The target is a DUF3710 domain-containing protein from Bifidobacteriaceae.

Target sequence: MGWLFGRSKEVKSSKDVDEVVKLKTGPWDFNDEDAPDFSDYLDFGSIYIPYFQGIELRVKKQRENGQVIGATVTYGSSSVEVEAFAAPKSTGIWNEVCKDLLDGNSQACTAQGEFGTELLLPVKVGEKSITTRIVGVDGPRWMLRGVFSGPAATELAENNNETKQLDEWFKGIVVNRGEEPLAPRDLIPMHEPLTREEKESAQKLEENNDESNSSSEENADDALKKEDKPLGYDQQVDVKTTLSRGPMFSEVR

Starting minibinder sequence: MDFLKSIISFLKMVLEMKENPDEYPPPSPSSPRRSRLRYREYPLPTDPGSPFKYFAVAFYDEEQ

Predicted structure:
């Protein structure tokens, strides 16, 4: 049986496996094998975020339709807001976004930081001018943008614990672009956050209701573990549904 | 997408919370243990002209 292959070609030198550490850091793509274990993360659908004691979580919604489009965390005097955007398969978009913002804002400047090119943007809010630190990270078909305020925007991580903690938090984020067709620079929609326990509880109820004769729910990766693999995406859809989407999601019949 | 409008909305929310801490208490912490957790939103005031609204998120144990 030739896979086969497995035998001869693969027993190769262990050097291929022992390759130099790439020094990758997050944020991560959902399919990246180097991504951290995110099973205990808060699940927003298109992003998974770590939770640690001391952060305060908020969600950003579009006023018109109630769609969740972003998450913010506050730690001490610093806050960061994250939003995910669709990007083309073959190229990132952060550099173009940076250029547009620099061209439109003469007071903006760039710096090289932990996440590559970062934008420092003073923003006038009422009578105050507030400096923001904006980072963008390109991944497969997505770009994650973080907007930092407070000490995490102005102080280096080596000099400020809030910067350090929020940088590490941002590095831990996992992005799941999914298959929904979106134009470049469109916001990738999210759903309201779910804990692991909430997902497990919903999954348990679904198994009881399904009577398990729905062997065809593989709409997901099929090929197997049906009941759970794709289920992680939205088993309690009915709850806050509204209009999440997901191809083949429950909302389309 | 108007990136600047989005950033202004975020900063207004941050500033409002700092300036009015009694009106926007932090969300209650949740217990992470075996309890079932519930998500509950606490809407925050937003700029009426903003296309965005913000909600604080709190988690509850179901132990009752």
């Amino acid at each position: 049986m030739g896979w086969l292959f497995g035998r001869s070609k693969e027993v190769k030198s262990s050097k291929d496996v022992d390759e130099v550490v790439k020094l990758k850091t997050g944020p991560w793509d959902f399919n990246d094998e180097d991504a951290p274990d995110f099973s205990d993360y808060l699940d927003f659908g298109s992003i998974y975020i770590p939770y640690f004691q001391g952060i305060e979580l908020r969600v950003k919604k579009q006023r018109e339709n109630g769609q969740v489009i972003g998450a913010t965390v506050t730690y001490g005097s610093s806050s960061v807001e994250v939003e995910a955007f669709a990007a083309p398969k073959s190229t990132g978009i952060w550099n173009e976004v940076c250029k547009d913002l620099l061209d439109g804002n003469s007071q903006a400047c760039t710096a090289q930081g932990e996440f590559g090119t970062e934008l420092l943007l003073p923003v006038k809010v009422g009578e105050k001018s507030i400096t923001t630190r904006i980072v963008g990270v390109d991944g497969p078909r997505w770009m994650l943008r973080g907007v930092f305020s407070g000490p995490a925007a102005t102080e280096l991580a080596e000099n400020n614990n809030e910067t350090k903690q929020l940088d590490e938090w941002f590095k831990g984020i996992v992005v799941n672009r999914g298959e929904e067709p979106l134009a470049p620079r469109d916001l990738i929609p999210m759903h309201e956050p779910l804990t692991r326990e909430e997902k497990e509880s919903a999954q348990k109820l679904e198994e009881n209701n399904d009577e398990s004769n729905s062997s065809s729910e593989e709409n997901a990766d099929d090929a197997l573990k049906k009941e759970d693999k794709p289920l992680g995406y939205d088993q309690q859809v009915d709850v806050k549904t509204t209009l999440s989407r997901g191809p083949m999601f429950s909302e389309v019949r | 997408m108007d990136f600047l409008k989005s950033i202004i909305s975020f900063l207004k929310m941050v500033l409002e919370m700092k300036e009015n801490p009694d009106e926007y208490p932090p969300p209650s912490p949740s217990s992470p243990r075996r309890s079932r957790l519930r998500y509950r939103e606490y809407p925050l005031p937003t700029d009426p002209g903003s296309p965005f609204k913000y909600f604080a998120v709190a988690f509850y144990d179901e132990e009752q």

Every structure and binding effect described here is computed, not measured.

The first mutant is P27K+D47W+F52V. Binder Pro27 rests against target Glu56, binder Asp47 has a backbone hydrogen bond to target Arg63, and binder Phe52 lies on target Lys60 and Ile69. The predicted effect on binding is neutral, so the starting design remains the parent sequence, the best so far, from which each mutant is made. Lys27 has no steady partner, Trp47 only grazes Arg63, and Val52 keeps Lys60 alone. The lost contacts seem dispensable in this combination.

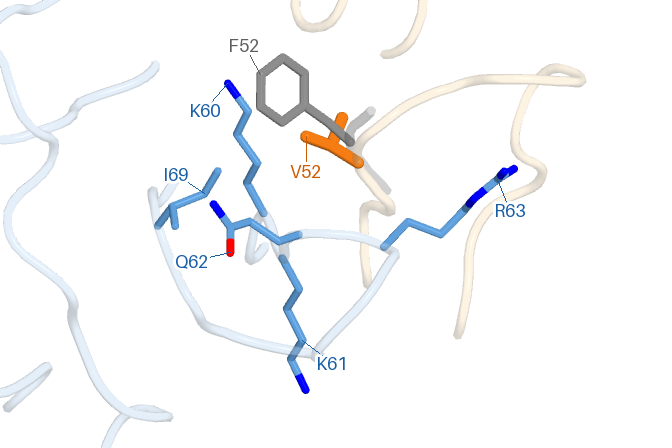
F52V, with the old side chain gray, the new one orange, and target residues including Lys60, Arg63 and Ile69 blue. In every panel, a dashed line is a polar contact in that particular model; a bond that most other predictions lack is treated as absent in the text.

P29M+R36G+P48E changes three binder loop residues, of which only Pro48 reaches the target, faintly, at Arg63. Engineered into the parent sequence, these mutations tighten predicted binding, and all three are carried forward. Met29 settles against target Tyr51 and Leu57, Gly36 makes a backbone hydrogen bond to target Glu197, and Glu48 stays peripheral. Either the new hydrophobic contact or the hydrogen bond could account for the gain.

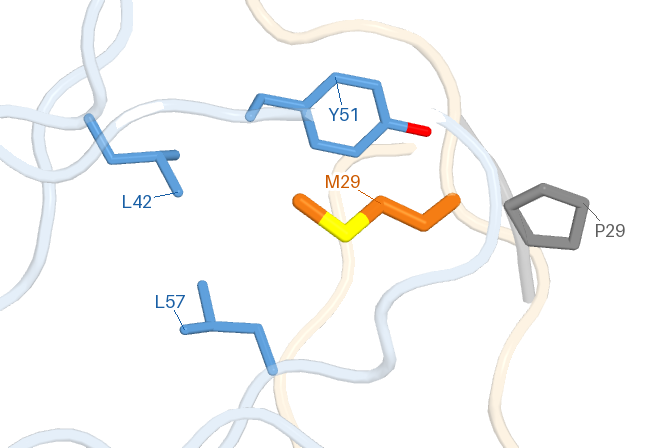
P29M beside target Leu42, Tyr51 and Leu57.

M29T+K53Y replaces that methionine along with binder Lys53, which pairs its backbone with target Lys61 and sits near the like charge of target Arg63. This variant is predicted to bind worse. The binder shifts, and Thr29 has no stable contact, while Tyr53 keeps the backbone pairing and lies against both basic residues. Losing the hydrophobic contact probably outweighs any relief of repulsion.

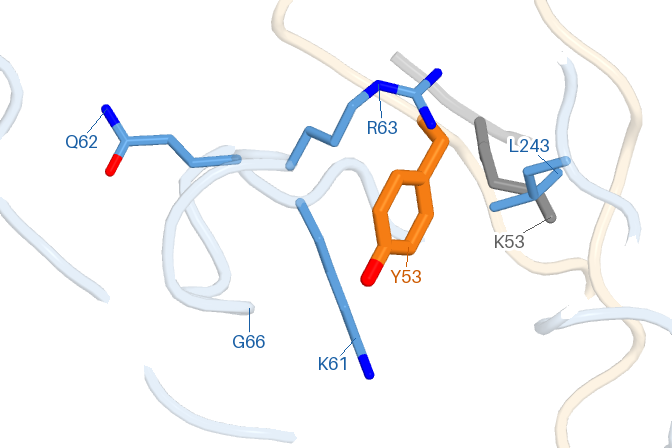
K53Y near target Lys61, Gln62 and Arg63.

Consider F3L+S35R+K53D. In the parent sequence, binder Phe3 contacts target Leu101, Ile134 and Arg145, binder Ser35 brushes target Glu197, and Lys53 faces Arg63. The modelled interaction is essentially unaffected. Leu3 loses Ile134, while Arg35 and Asp53 form salt bridges with target Glu200 and Arg63, respectively. Such bridges may earn little because water competes for the charges.

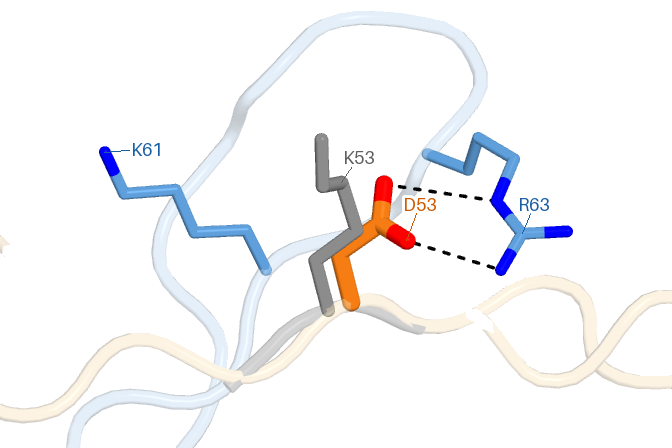
K53D with target Lys61 and Arg63.

In L15I+P26A+F52I, the original binder residues touch target Val125 and Lys128 (Leu15), Glu56 (Pro26), and Lys60 and Ile69 (Phe52). The combination weakens predicted affinity. The binder moves, Ile15 trades Lys128 for target Ile130, Ala26 scarcely reaches Glu56, and Ile52 has no lasting contact. Poorer packing is a plausible cause, though no single mutation can be blamed.

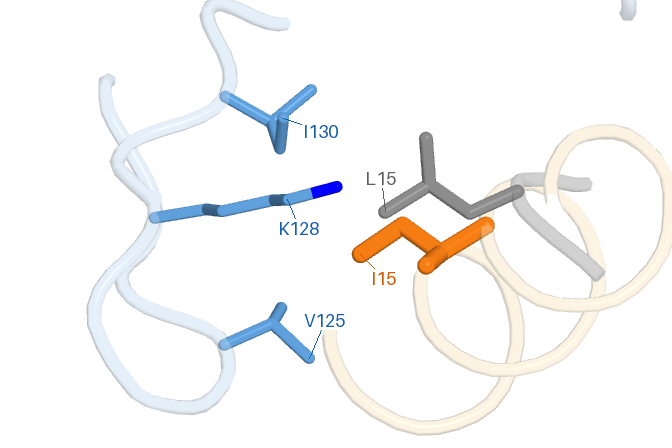
L15I among target Val125, Lys128 and Ile130.

I7Y+E41I alters binder Ile7, on the helix against target Ile134 and Val147, and binder Glu41, which forms a salt bridge with target Lys61. The computed verdict on binding is strongly unfavorable. Tyr7 hydrogen-bonds to target Ser149 and the backbone of target Ser79 and Val147, but the binder shifts and its Phe10 loses target Val80, Glu81 and Val147. Ile41 gives up the salt bridge. The larger tyrosine may crowd its neighbor, so new hydrogen bonds must be weighed against the packing they displace.

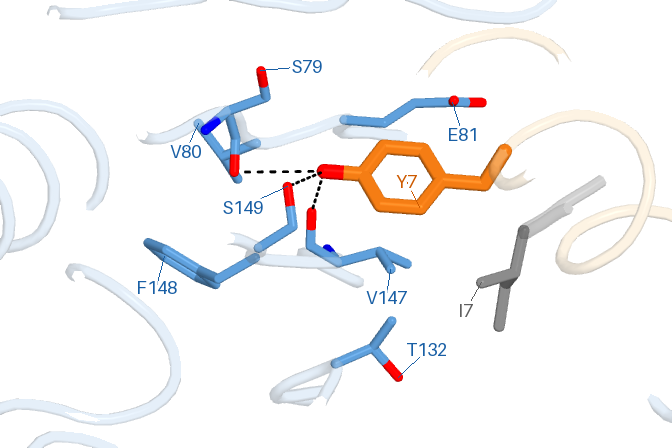
I7Y with target Ser79, Glu81, Thr132, Val147 and Ser149.

S28P+S35K concerns two binder loop serines: Ser28 has no steady partner, and Ser35 just reaches target Glu197. Built into the parent sequence, the pair is expected to tighten binding, and both mutations are kept. Lys35 lies along Glu197, while Pro28 still makes no stable contact. Nearby, binder Met29 gains a backbone hydrogen bond to target Tyr51, and binder Pro32 meets target Thr195. Proline may stiffen the loop in a useful shape, and lysine may suit its acidic neighbor.

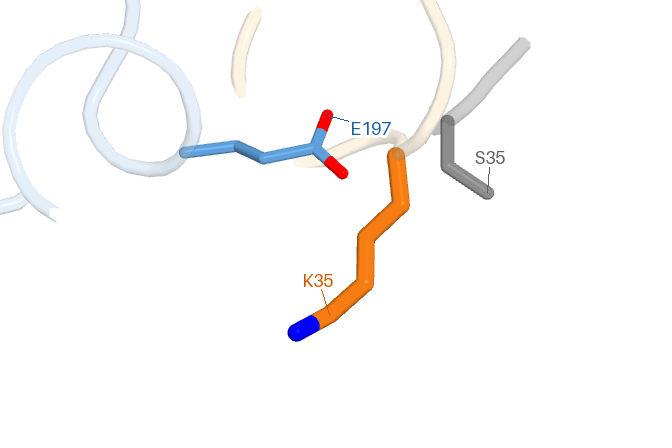
S35K next to target Glu197.

Next is F3W+S50L+K53E. Binder Phe3 now sits on target Phe85 and Val97, while binder Ser50 and Lys53 both adjoin target Arg63. The variant is predicted to bind about equally well, and the parent sequence stands. Trp3 adds target Met143 and Arg145, Leu50 retains a backbone hydrogen bond to Arg63, and Glu53 forms a salt bridge with it. Losses may offset these gains, since binder Ser6 lets go of Arg145 and binder Ile7 of target Ile134.

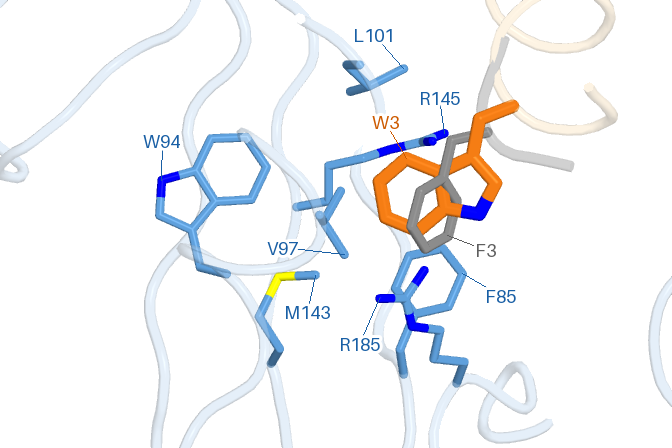
F3W among target Phe85, Val97, Met143 and Arg145.

P26L+S31P+K53E combines the same charge reversal with changes at binder Pro26, on target Glu56, and binder Ser31, on target Tyr51. The modelled interaction suffers. Leu26 keeps Glu56 and Glu53 again pairs with Arg63, but Pro31 hardly touches Tyr51, and binder Met29 loses its hydrogen bond there. Since K53E also occurs in a neutral mutant, the loop mutations are the likelier cause.

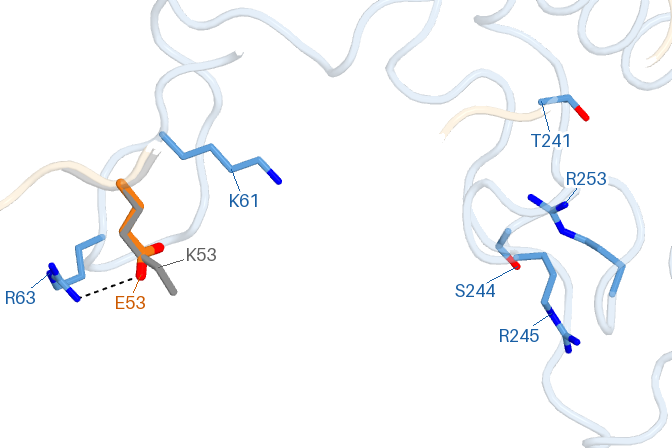
K53E with target residues including Lys61 and Arg63.

R34Y+F52L replaces binder Arg34, which skims target Glu197, and binder Phe52, on target Lys60 and Ile69. Predicted affinity falls sharply. Tyr34 hydrogen-bonds to target Glu192 and rests on target Pro193, and Leu52 retains both partners. However, the binder shifts, and its Met29 comes away from target Tyr51 and Leu57. Perhaps the tyrosine draws the loop out of position, although the two mutations are not separated here.

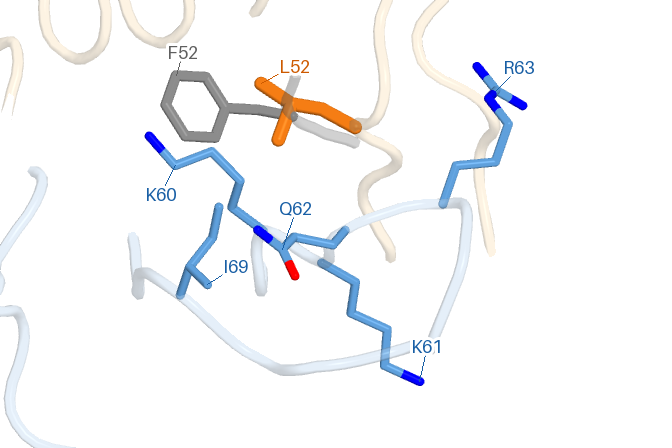
F52L near target Lys60, Arg63 and Ile69.

P26L+F55Y involves binder Pro26, against target Glu56, and binder Phe55, which pairs its backbone with target Val59 and covers Val59 and Lys61. The computed call on binding is unfavorable. Both new residues preserve those contacts, so the contacts do not explain the result.

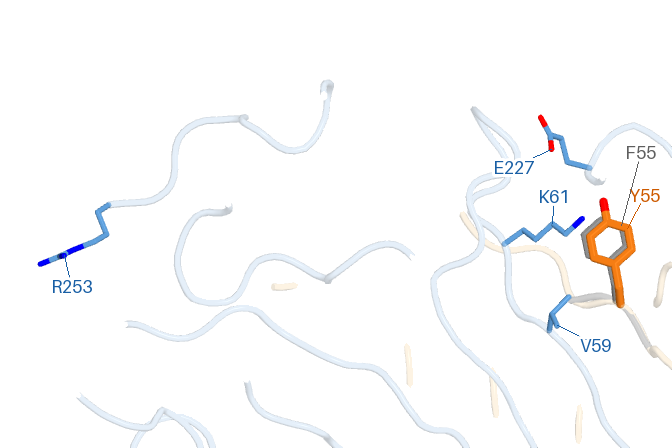
F55Y with target Val59, Lys61, Glu227 and Arg253.

M29F+T46I+F55Y repeats that strand mutation and also changes binder Met29, on target Tyr51 and Leu57, and binder Thr46, hydrogen-bonded to target Arg63. Introduced into the parent sequence, the set loosens predicted binding. Phe29 still touches Tyr51 but loses Leu57 and the backbone hydrogen bond, Ile46 loses Arg63, and Tyr55 keeps its partners. A rigid ring may fit less well than flexible methionine, and the missing threonine hydroxyl may add to the cost.

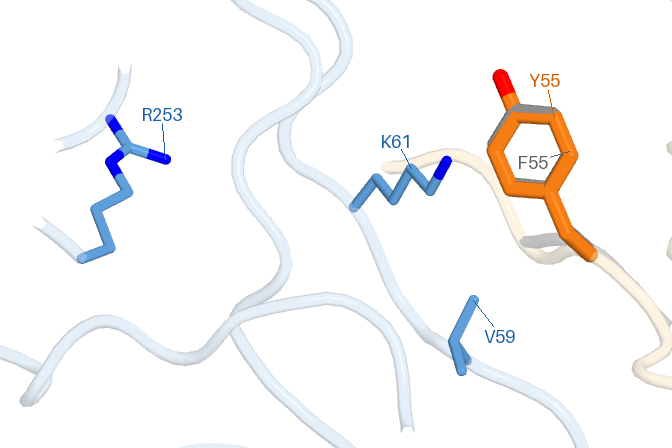
F55Y beside target Val59, Lys61 and Arg253.

In M17E+K18E+M29P, binder Met29 changes together with two helix residues: Met17, in slight contact with target Arg58, and Lys18, with no regular partner. The variant is expected to bind worse. Glu17 forms a salt bridge with Arg58 but approaches the like charge of target Glu56, Glu18 grazes target Ser77, and Pro29 disengages. Every replacement of Met29 accompanies a predicted loss, which suggests that it matters, though it is never changed alone.

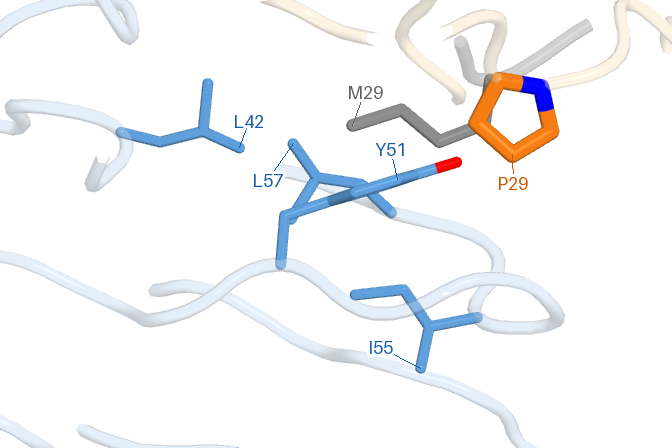
M29P near target Leu42, Tyr51, Ile55 and Leu57.

F3W+P26L returns to binder Phe3, on target Phe85 and Val97, and binder Pro26, on target Glu56. The computed interaction suffers. Trp3 again adds target Met143 and Arg145 while binder Ile7 loses target Ile134, and Leu26 keeps Glu56. P26L is now common to three poorer mutants, hinting that the proline contributes by restraining the backbone.

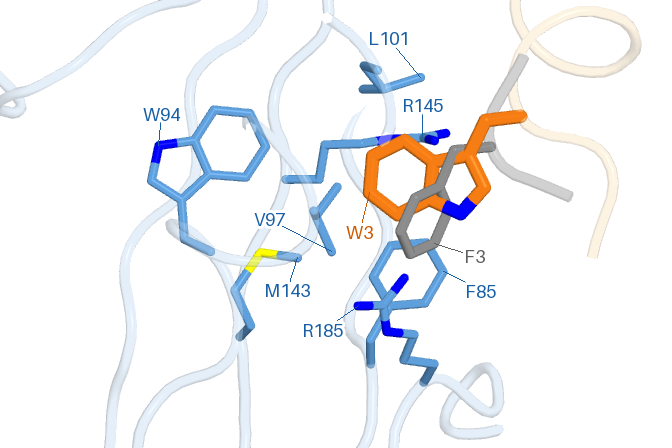
F3W with target Phe85, Trp94, Val97, Met143 and Arg145.

F10I+E19W+S31V changes binder Phe10, which nestles among target Thr72, Ser79, Val80, Glu81, Val147 and Ser149. Binder Glu19 has a salt bridge to target Lys128, and binder Ser31 touches target Tyr51. Together the mutations greatly weaken predicted affinity. The binder repositions, Ile10 retains only Glu81, Trp19 loses the bridge, and Val31 has no steady contact. Isoleucine probably cannot fill the space left by the ring, though the other losses may contribute.

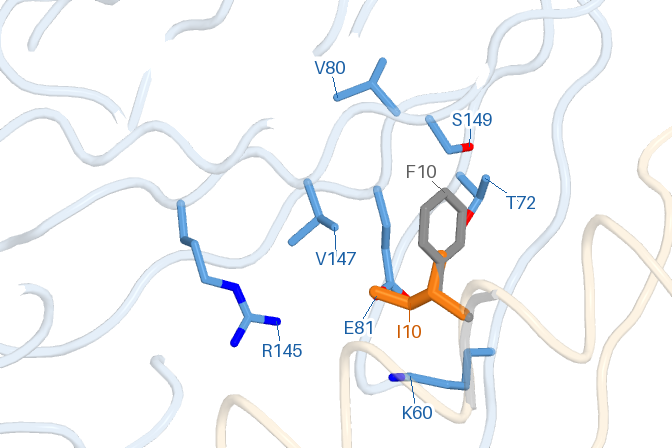
F10I among target Thr72, Val80, Glu81, Val147 and Ser149.

F3W+F55Y enlarges two binder aromatics, Phe3 on target Phe85 and Val97, and Phe55 on target Val59 and Lys61. The prediction for binding is neutral, and neither mutation is adopted. The binder shifts, Trp3 extends to target Leu101, Met143 and Arg145, and Tyr55 holds the same partners. Binder Met1 and Ile7 lose target Arg185 and Ile134, perhaps cancelling any gain. Each mutation fares worse when paired with P26L, which strengthens the suspicion against that change.

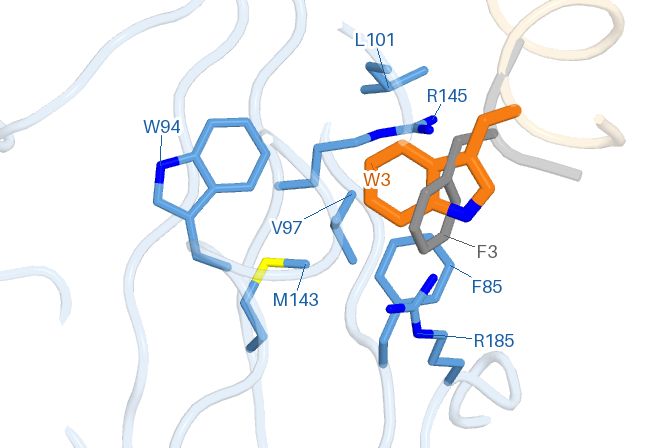
F3W near target Phe85, Val97, Leu101, Met143 and Arg145.

The best design overall carries S28P+P29M+S35K+R36G+P48E. It is predicted to bind better than the start, with a confidently modelled interface.

Final sequence: MDFLKSIISFLKMVLEMKENPDEYPPPPMSSPRRKGLRYREYPLPTDEGSPFKYFAVAFYDEEQ

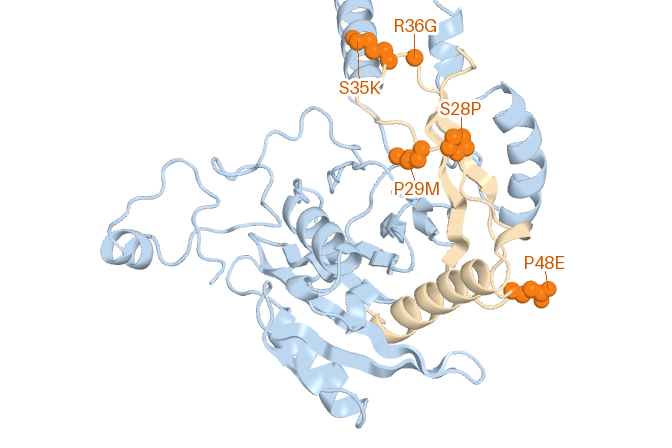
The final complex, with the target pale blue, the binder pale orange, and side chains that differ from the start as orange spheres.

The predictions favor a binder that meets this target with a helix, a strand and a loop. On the binder helix, they favor an aromatic ring at position 10, compact hydrophobic Ile7 beside it, and aliphatic Ile8 and Leu11 against target Val123. Binder Ser6 supplies hydrogen bonds, and binder Glu19 complements target Lys128. Position 3 accepts several hydrophobic side chains, with no evident reward for bulk.

The binder strand pairs through its backbone at positions 53, 55 and 57 with target Lys61, Val59 and Leu57. Position 53 tolerates either charge, and an aromatic ring suits position 55. In the binder loop, the predictions favor prolines at 26 and 28, flexible hydrophobic Met29 on target Tyr51 and Leu57, a small serine at 31, and Lys35 and Gly36 beside target Glu197, although these preferences all come from combined mutations. They disfavor crowding position 7, shrinking position 10, and any change that pulls Met29 off its patch, even when new hydrogen bonds or salt bridges appear elsewhere.